User: This site mixes a crowd of positively charged arginines with exposed hydrophobic side chains. How can a small protein cover the greasy parts without burying charges unpaired? The target is a DUF3293 domain-containing protein from Acetobacteraceae, possibly just one domain of it.

Target sequence: MSLPHVRFLHPAPLPVGPRLARGWRLTAYAAGGAAVRLGRRSAVVDALLTAAGVRQGAFIGAWNPLSRAMPRRWNDRALARLRGLAQRGGRRCIAGRGHAAKPPWAEDHLLMLGDLRPITVLARRFRQHAILRVRLRAASRLLVLR

Starting minibinder, 68 residues: MLTEEEIYEEALERLKKNVSYELENSGFSLSDLTVDTLFSGSSDWYEEFQDFLDDNFPYYFIEIKKEQ

Modelled complex:
Amino acid sequence: MSLPHVRFLHPAPLPVGPRLARGWRLTAYAAGGAAVRLGRRSAVVDALLTAAGVRQGAFIGAWNPLSRAMPRRWNDRALARLRGLAQRGGRRCIAGRGHAAKPPWAEDHLLMLGDLRPITVLARRFRQHAILRVRLRAASRLLVLR
Amino acid sequence: MLTEEEIYEEALERLKKNVSYELENSGFSLSDLTVDTLFSGSSDWYEEFQDFLDDNFPYYFIEIKKEQ
Repeated sequence: MSLPHVRFLHPAPLPVGPRLARGWRLTAYAAGGAAVRLGRRSAVVDALLTAAGVRQGAFIGAWNPLSRAMPRRWNDRALARLRGLAQRGGRRCIAGRGHAAKPPWAEDHLLMLGDLRPITVLARRFRQHAILRVRLRAASRLLVLR
Repeated sequence: MLTEEEIYEEALERLKKNVSYELENSGFSLSDLTVDTLFSGSSDWYEEFQDFLDDNFPYYFIEIKKEQ
């Protein structure tokens, strides 16, 4: 059911330019003892996928929709809601984090296991610019969302 | 200049003005939506209203923050 007479208003997305792309390349994505960078393979991620009996997954967040800063309290609520939606859909999640040292930056994330299509739907619902796709025995790839 | 909590309160006030009468009358009272209930642990909000919050609250928060 749509919401007639309600106008869904969204913050304008930040442009995806060289500086935002550079920030993503410098970020480490950690979960379950793994740390992964864009375009790198991780044996620990391979082990996590294998142990879960899946071939793929993604690091996904809910903080700072459209890459615009929100307070920690809102961000924590958003991530808890993302986790709840994943759990109701039967998806396994591992607590994770994206971070960089220079400049210092961190966001709580989930490593969500399984098929990417439902993960992408959730990421768009939470207005995320990108997710980090992982596949068994393959380099990670940044999936930019619109 | 508004504090973060005052921005939350103002954002909720603006958001409430844009909720349709149909959504408001679906068994949910907007008087129950406060900054405190927004962050309560367990939510009785039906899914459609929670989707509306997720999609729209950040817009109001960010717009008010820009006005500061």

Advisor: That depends on where each side chain lands. All structures and binding effects here are computed, and none is measured. Each round is compared with the template, meaning the best design so far.

User: Round one combines E4L, E22Q and L23S. Binder E4, in helix 1, rests on target P71, while E22 and L23, in helix 2, graze target H5 and L3.

Advisor: The trio comes out far behind in the prediction. No reliable binding arrangement emerges, and the blame cannot be divided among the changes.

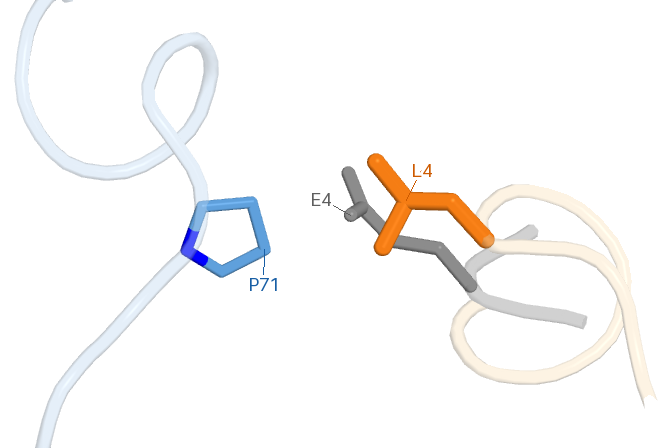
E4L beside target P71, with the old side chain gray, the new one orange and target residues blue, as in all close-ups. The close-ups each come from a single predicted structure, whose polar contacts are dashed; some don't hold up in repeat predictions, and the text doesn't count them.

User: What about F52P? This helix 4 phenylalanine packs against target L3, V6 and F8.

Advisor: It ranks far worse, and the binder cannot be placed with confidence. Proline removes the ring from that hydrophobic patch and probably disturbs the helix too.

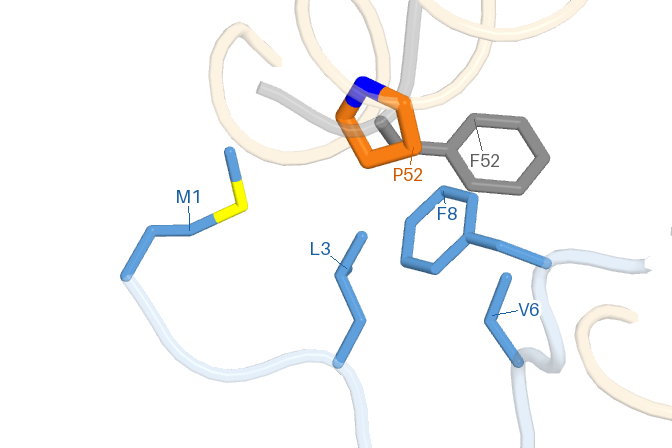
F52P with target M1, L3, V6 and F8.

User: And F52I, at the same spot?

Advisor: Isoleucine is also expected to hurt badly, leaving the docking uncertain. Taken together, the two substitutions suggest that the patch needs the reach and flat face of a ring, beyond mere hydrophobicity.

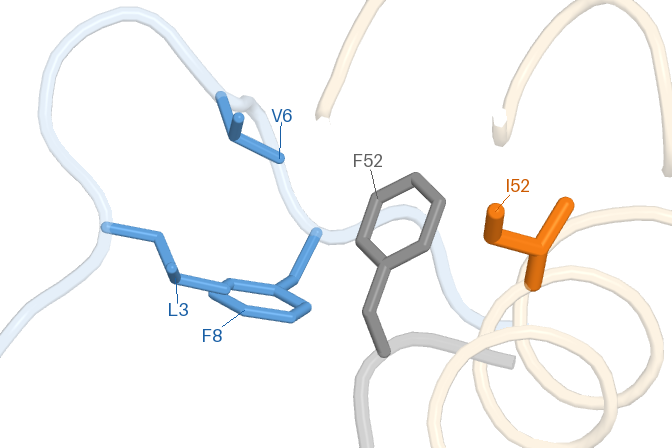
F52I laid onto the template's pose, with target L3, V6 and F8.

User: V35Q changes a helix 3 valine that only brushes target R73.

Advisor: The prediction puts it far behind, with no dependable pose. So faint a contact hardly explains that; the valine may support the binder's own fold.

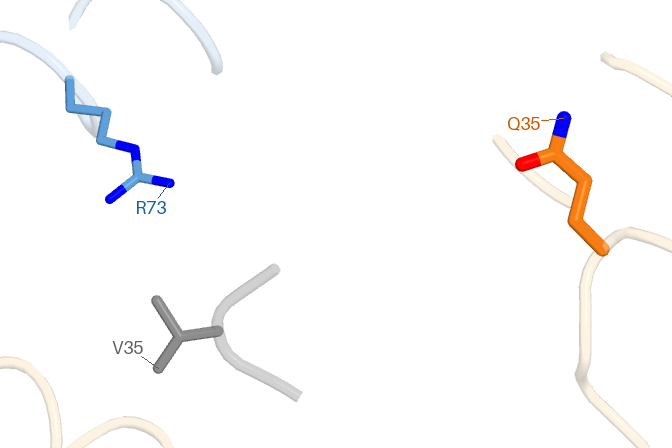
V35Q laid onto the template's pose, near target R73.

User: Next is D55E in helix 4. The aspartate forms a salt bridge with target R127 and lies against target H10, with a backbone hydrogen bond to it.

Advisor: This ranks worse, and its placement is unresolved. The charge is unchanged, so the extra methylene may push the carboxylate out of position.

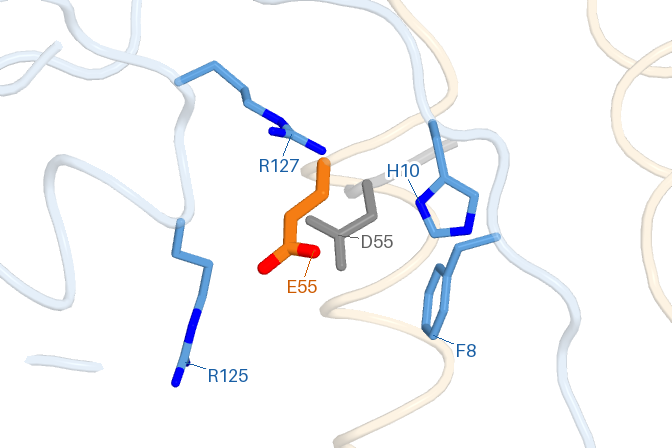
D55E among target F8, H10, R125 and R127.

User: How do E4D, Y21F and E48K fare together? Binder E4 touches target P71, Y21 in helix 2 has no lasting contact, and E48 in helix 4 touches target L3.

Advisor: They come out behind in the prediction, without a trustworthy complex. Swapping an acid for lysine may be costly near such a positive target, but that change is not tested alone.

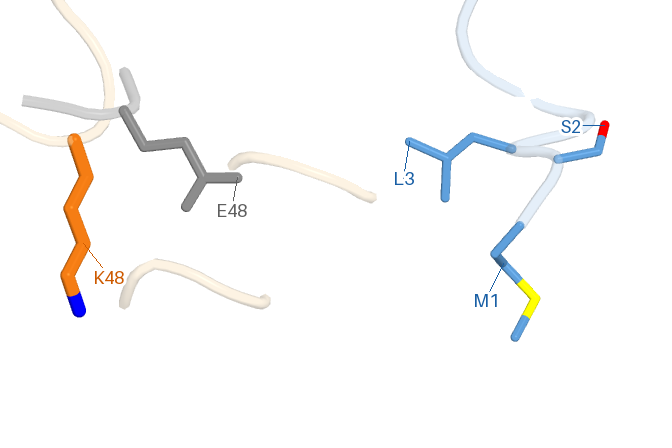
E48K near target M1, S2 and L3.

User: Take L38P, in helix 3. The leucine leans on target W74 and makes a backbone hydrogen bond to target R77.

Advisor: It is expected to hurt, and no clear pose is found. Proline probably covers less of the tryptophan and may distort the backbone that meets R77.

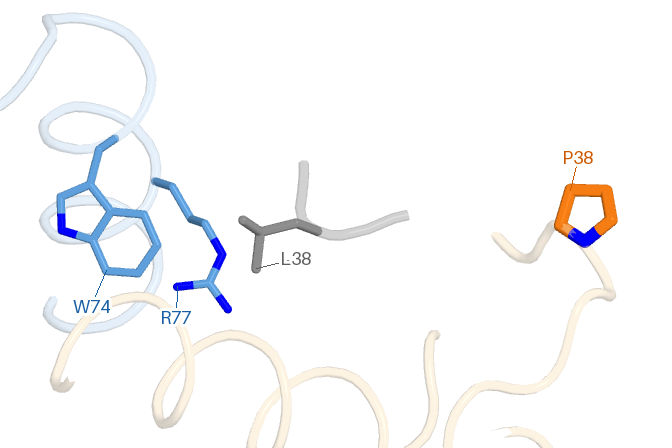
L38P laid onto the template's pose, with target W74 and R77.

User: Now L23P, F39I and P58E. Binder L23 skims target L3, F39 in helix 3 packs against target R73, W74 and R77, and P58 in helix 4 against target P65, M70 and W74.

Advisor: This set ranks far worse and has no convincing docked position. A proline inside a helix, a lost ring and a charge in a greasy spot are all plausible causes.

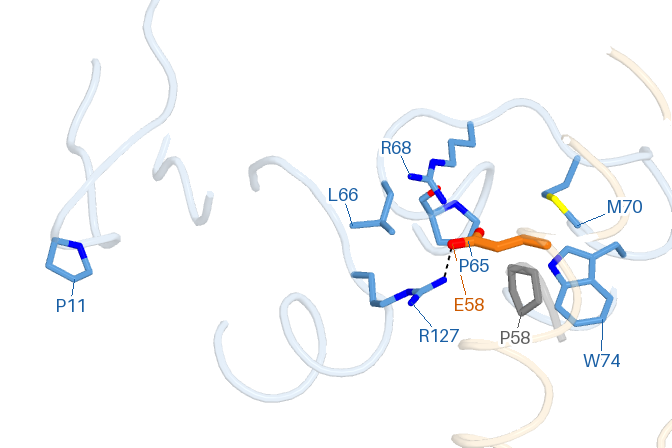
P58E with target P11, P65, L66, R68, M70, W74 and R127.

User: What of Y21Q, L38M and E47M? Binder Y21 has no stable contact, L38 meets target W74 and R77, and E47 in helix 4 pairs with target R125.

Advisor: Together they rank worse. Q21 and M38 hold no steady contacts, and M47 only grazes target R88. Binder F39 also leaves target R73 and W74. New contacts, including a salt bridge from binder E9 to target R73, apparently fail to make up for the losses.

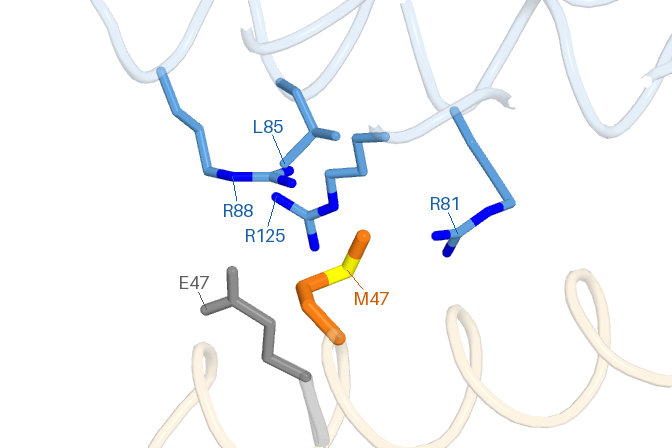
E47M among target R81, L85, R88 and R125.

User: L38Y replaces that same leucine beside target W74 and R77.

Advisor: Tyrosine comes out ahead in the prediction, and this design becomes the template. It packs against and hydrogen-bonds to both residues, keeping the backbone bond to R77. The pose shifts, and binder S20, Q50 and F52 lose their packing with target H5, R81 and V6, respectively. A broad ring with a polar tip seems to suit the tryptophan and arginine better than leucine, methionine or proline does.

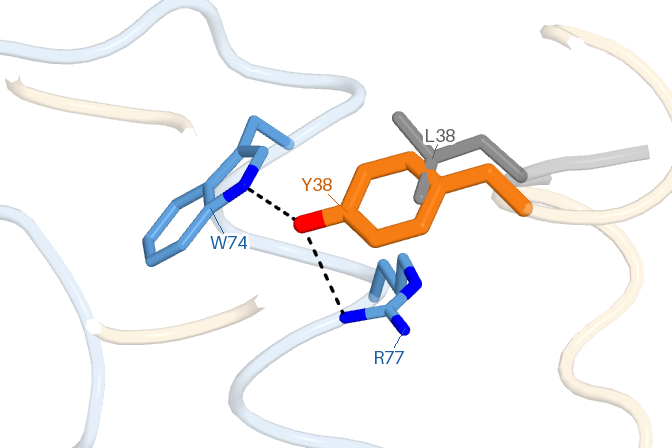
L38Y against target W74 and R77.

User: Then Y59D, in helix 4? In this template the tyrosine has no persistent target contact.

Advisor: It is expected to hurt greatly, with no credible pose. The contacts do not account for this, though the ring might help organize the binder around it.

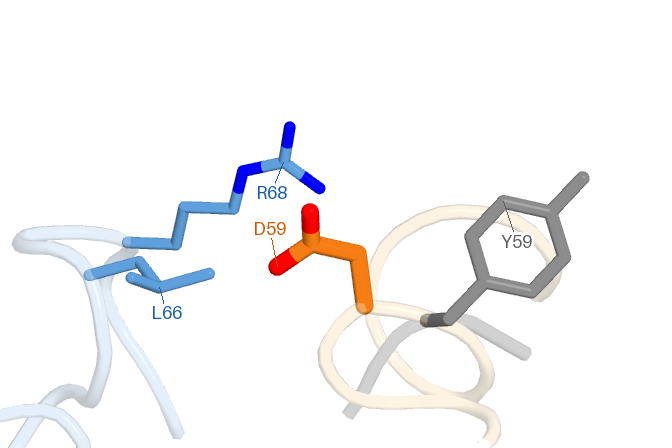
Y59D laid onto the template's pose, near target L66 and R68.

User: P58K changes the proline nestled against target P65, M70 and W74.

Advisor: The variant ranks far worse. Lysine touches the same residues, but binder K66 now sits near the like-charged target R68. Since the set containing P58E also fell behind, this hydrophobic spot may favor a compact, uncharged residue, or the binder may need proline's backbone shape.

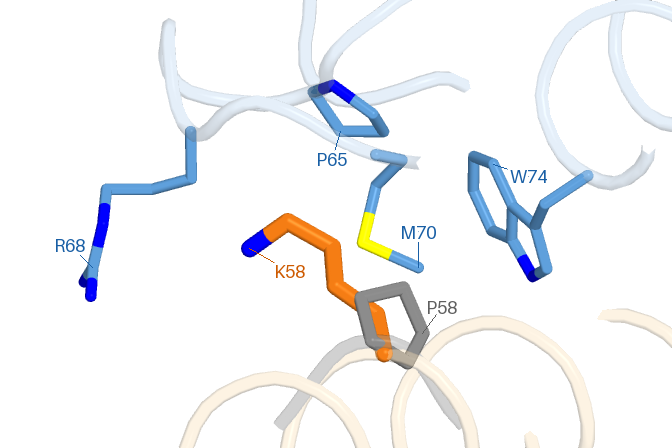
P58K with target P65, R68, M70 and W74.

User: What does Y38E do? The tyrosine has packing and hydrogen bonds with target W74 and R77.

Advisor: It falls far behind in the prediction, and the docking becomes uncertain. Glutamate could in principle pair with R77, but probably cannot replace the ring's cover over W74.

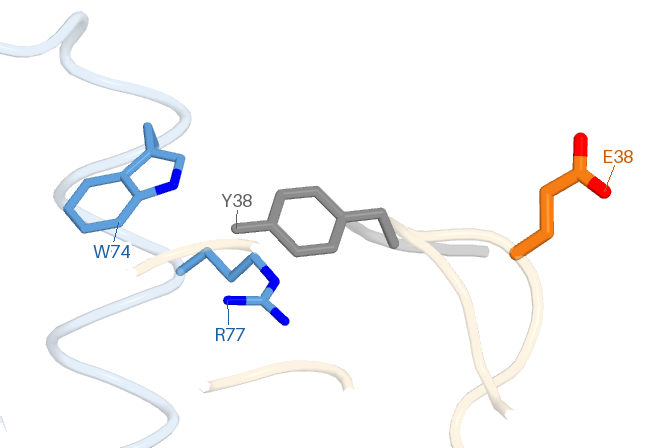
Y38E laid onto the template's pose, with target W74 and R77.

User: Suppose Y38E comes with E47M and D54R. Besides Y38's contacts, binder E47 now pairs with target R81, R88 and R125, and D54 in helix 4 with target R77 and R81.

Advisor: That ranks far worse too, with no settled pose. Losing acids that face arginines looks unfavorable, but Y38E alone already does heavy damage, so the cost of the others is unknown.

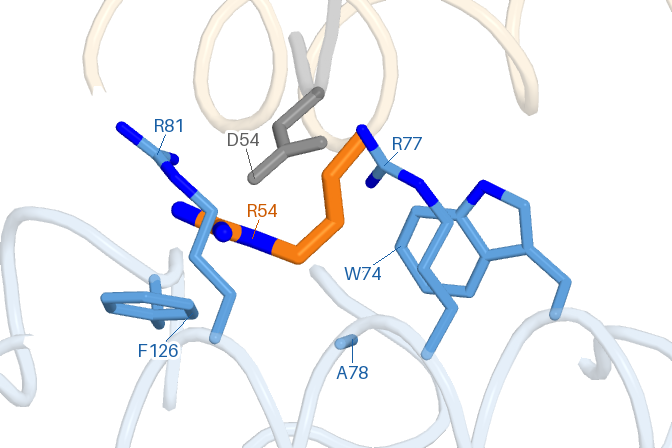
D54R laid onto the template's pose, with target W74, R77, A78, R81 and F126.

User: And E47R alone, at the glutamate bridging target R81, R88 and R125?

Advisor: A large drop puts it well behind in the prediction, and the binder finds no reliable placement. Attraction to that arginine cluster presumably turns into repulsion.

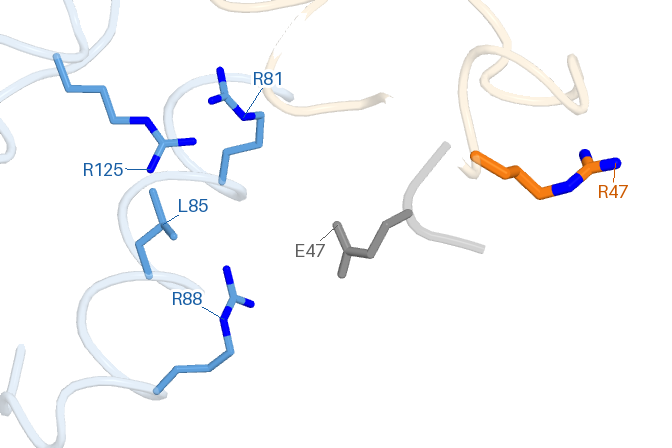
E47R laid among target R81, L85, R88 and R125.

User: I62H alters a helix 4 isoleucine that lies against target R68 and M70.

Advisor: Histidine is expected to help, and it joins Y38 in the template. It keeps that packing and adds a hydrogen bond to the backbone of target A69, although binder E47 loses its salt bridge to target R81. The gain probably comes from a ring that can both pack and satisfy an exposed backbone group.

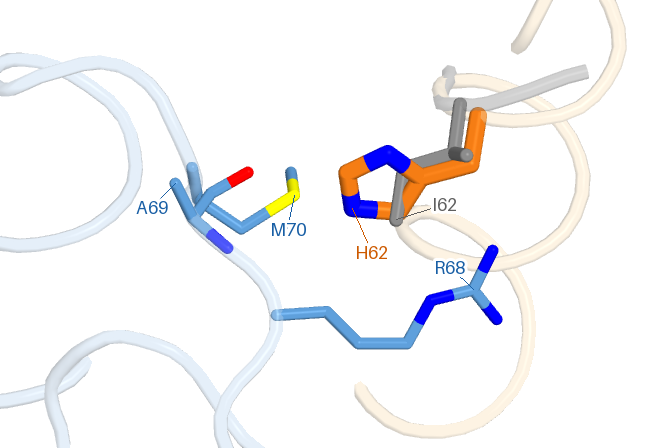
I62H beside target R68, A69 and M70.

User: Consider Y8F, E47D and F61Y. Binder Y8, in helix 1, touches target P71. E47 now has a salt bridge to target R125, packing with L85 and a backbone hydrogen bond to R81. Binder F61, in helix 4, covers target M70 and P71.

Advisor: The combination ranks better, and all three changes enter the template. Binder F8 reaches target R73 as well as P71. D47 gives up target L85 but pairs with both R88 and R125, keeping the backbone bond, while Y61 retains the phenylalanine's contacts. Binder F52 regains target V6, binder N56 and Y60 engage target L9, and binder E4 leaves P71. The fit may improve overall, but no single change can be credited.

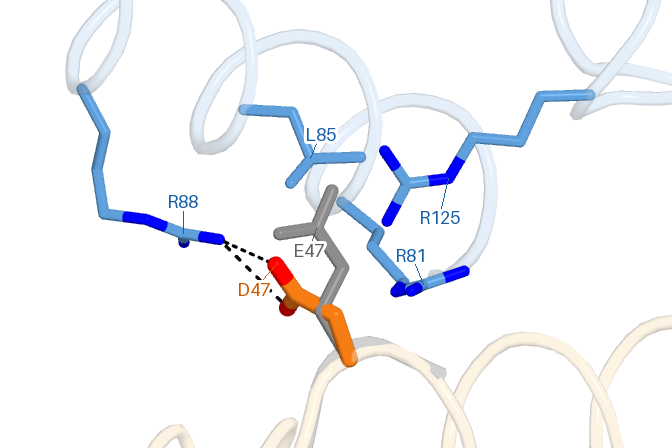
E47D with target R81, L85, R88 and R125, the old binder laid onto the new pose.

User: What about S29D, D36K and S43D? The serines are in binder loops and D36 is in helix 3, none in steady contact with the target.

Advisor: The design ranks about level, so the template stays. The new residues make no lasting contacts either, though binder E4 returns to target P71. These positions may be too far from the target for their charges to matter much.

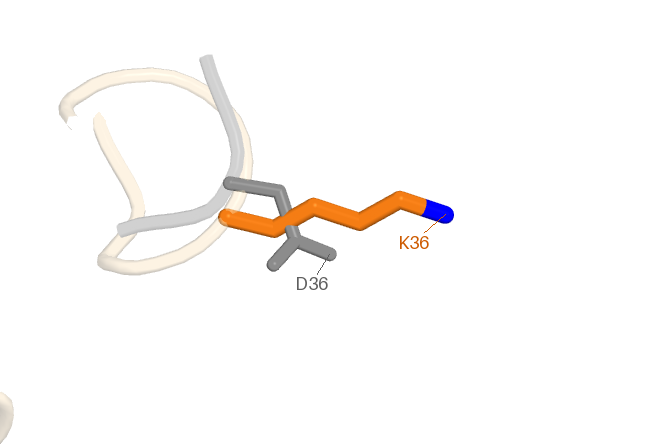
D36K, with no target residue close enough to be drawn.

User: Which design is best overall?

Advisor: The one carrying Y8F, L38Y, E47D, F61Y and I62H. It ranks far better than the start, with a confidently predicted interface, although real binding remains unknown.

Final sequence: MLTEEEIFEEALERLKKNVSYELENSGFSLSDLTVDTYFSGSSDWYDEFQDFLDDNFPYYYHEIKKEQ

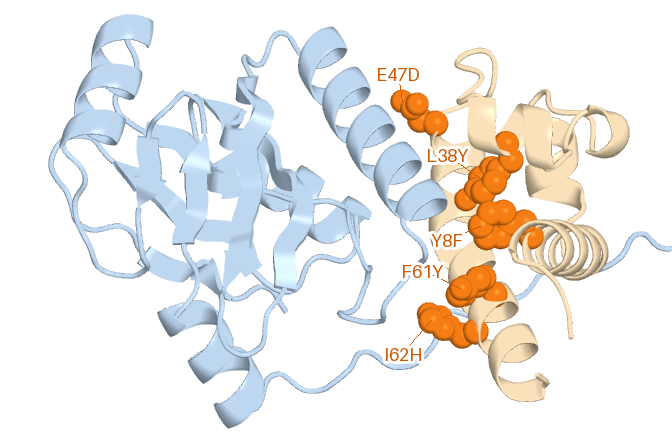
The final complex, with the target pale blue, the binder pale orange and side chains that differ from the start as orange spheres.

User: So what does this target want from a binder?

Advisor: The predictions favor acids facing its arginines and rings over its hydrophobic patches. Along binder helix 4, D47, D51, D54 and D55 pair with target R77, R81, R88, R125 and R127. Aspartate is preferred to glutamate at 55, while either acid serves at 47.

Around target W74, the modelled interface relies on binder Y38, which both packs and hydrogen-bonds, alongside F39, F57 and a compact P58. Binder F52 supplies a ring by target V6, binder F8 and Y61 cover target P71, and binder H62 reaches the backbone of target A69. Binder V35 and Y59 are worth keeping, though their contacts do not show why.

The predictions argue against a positive charge at binder position 47, a charged residue at 58, proline at 38 or 52, and giving up the rings at 38 and 52, even for another hydrophobic side chain.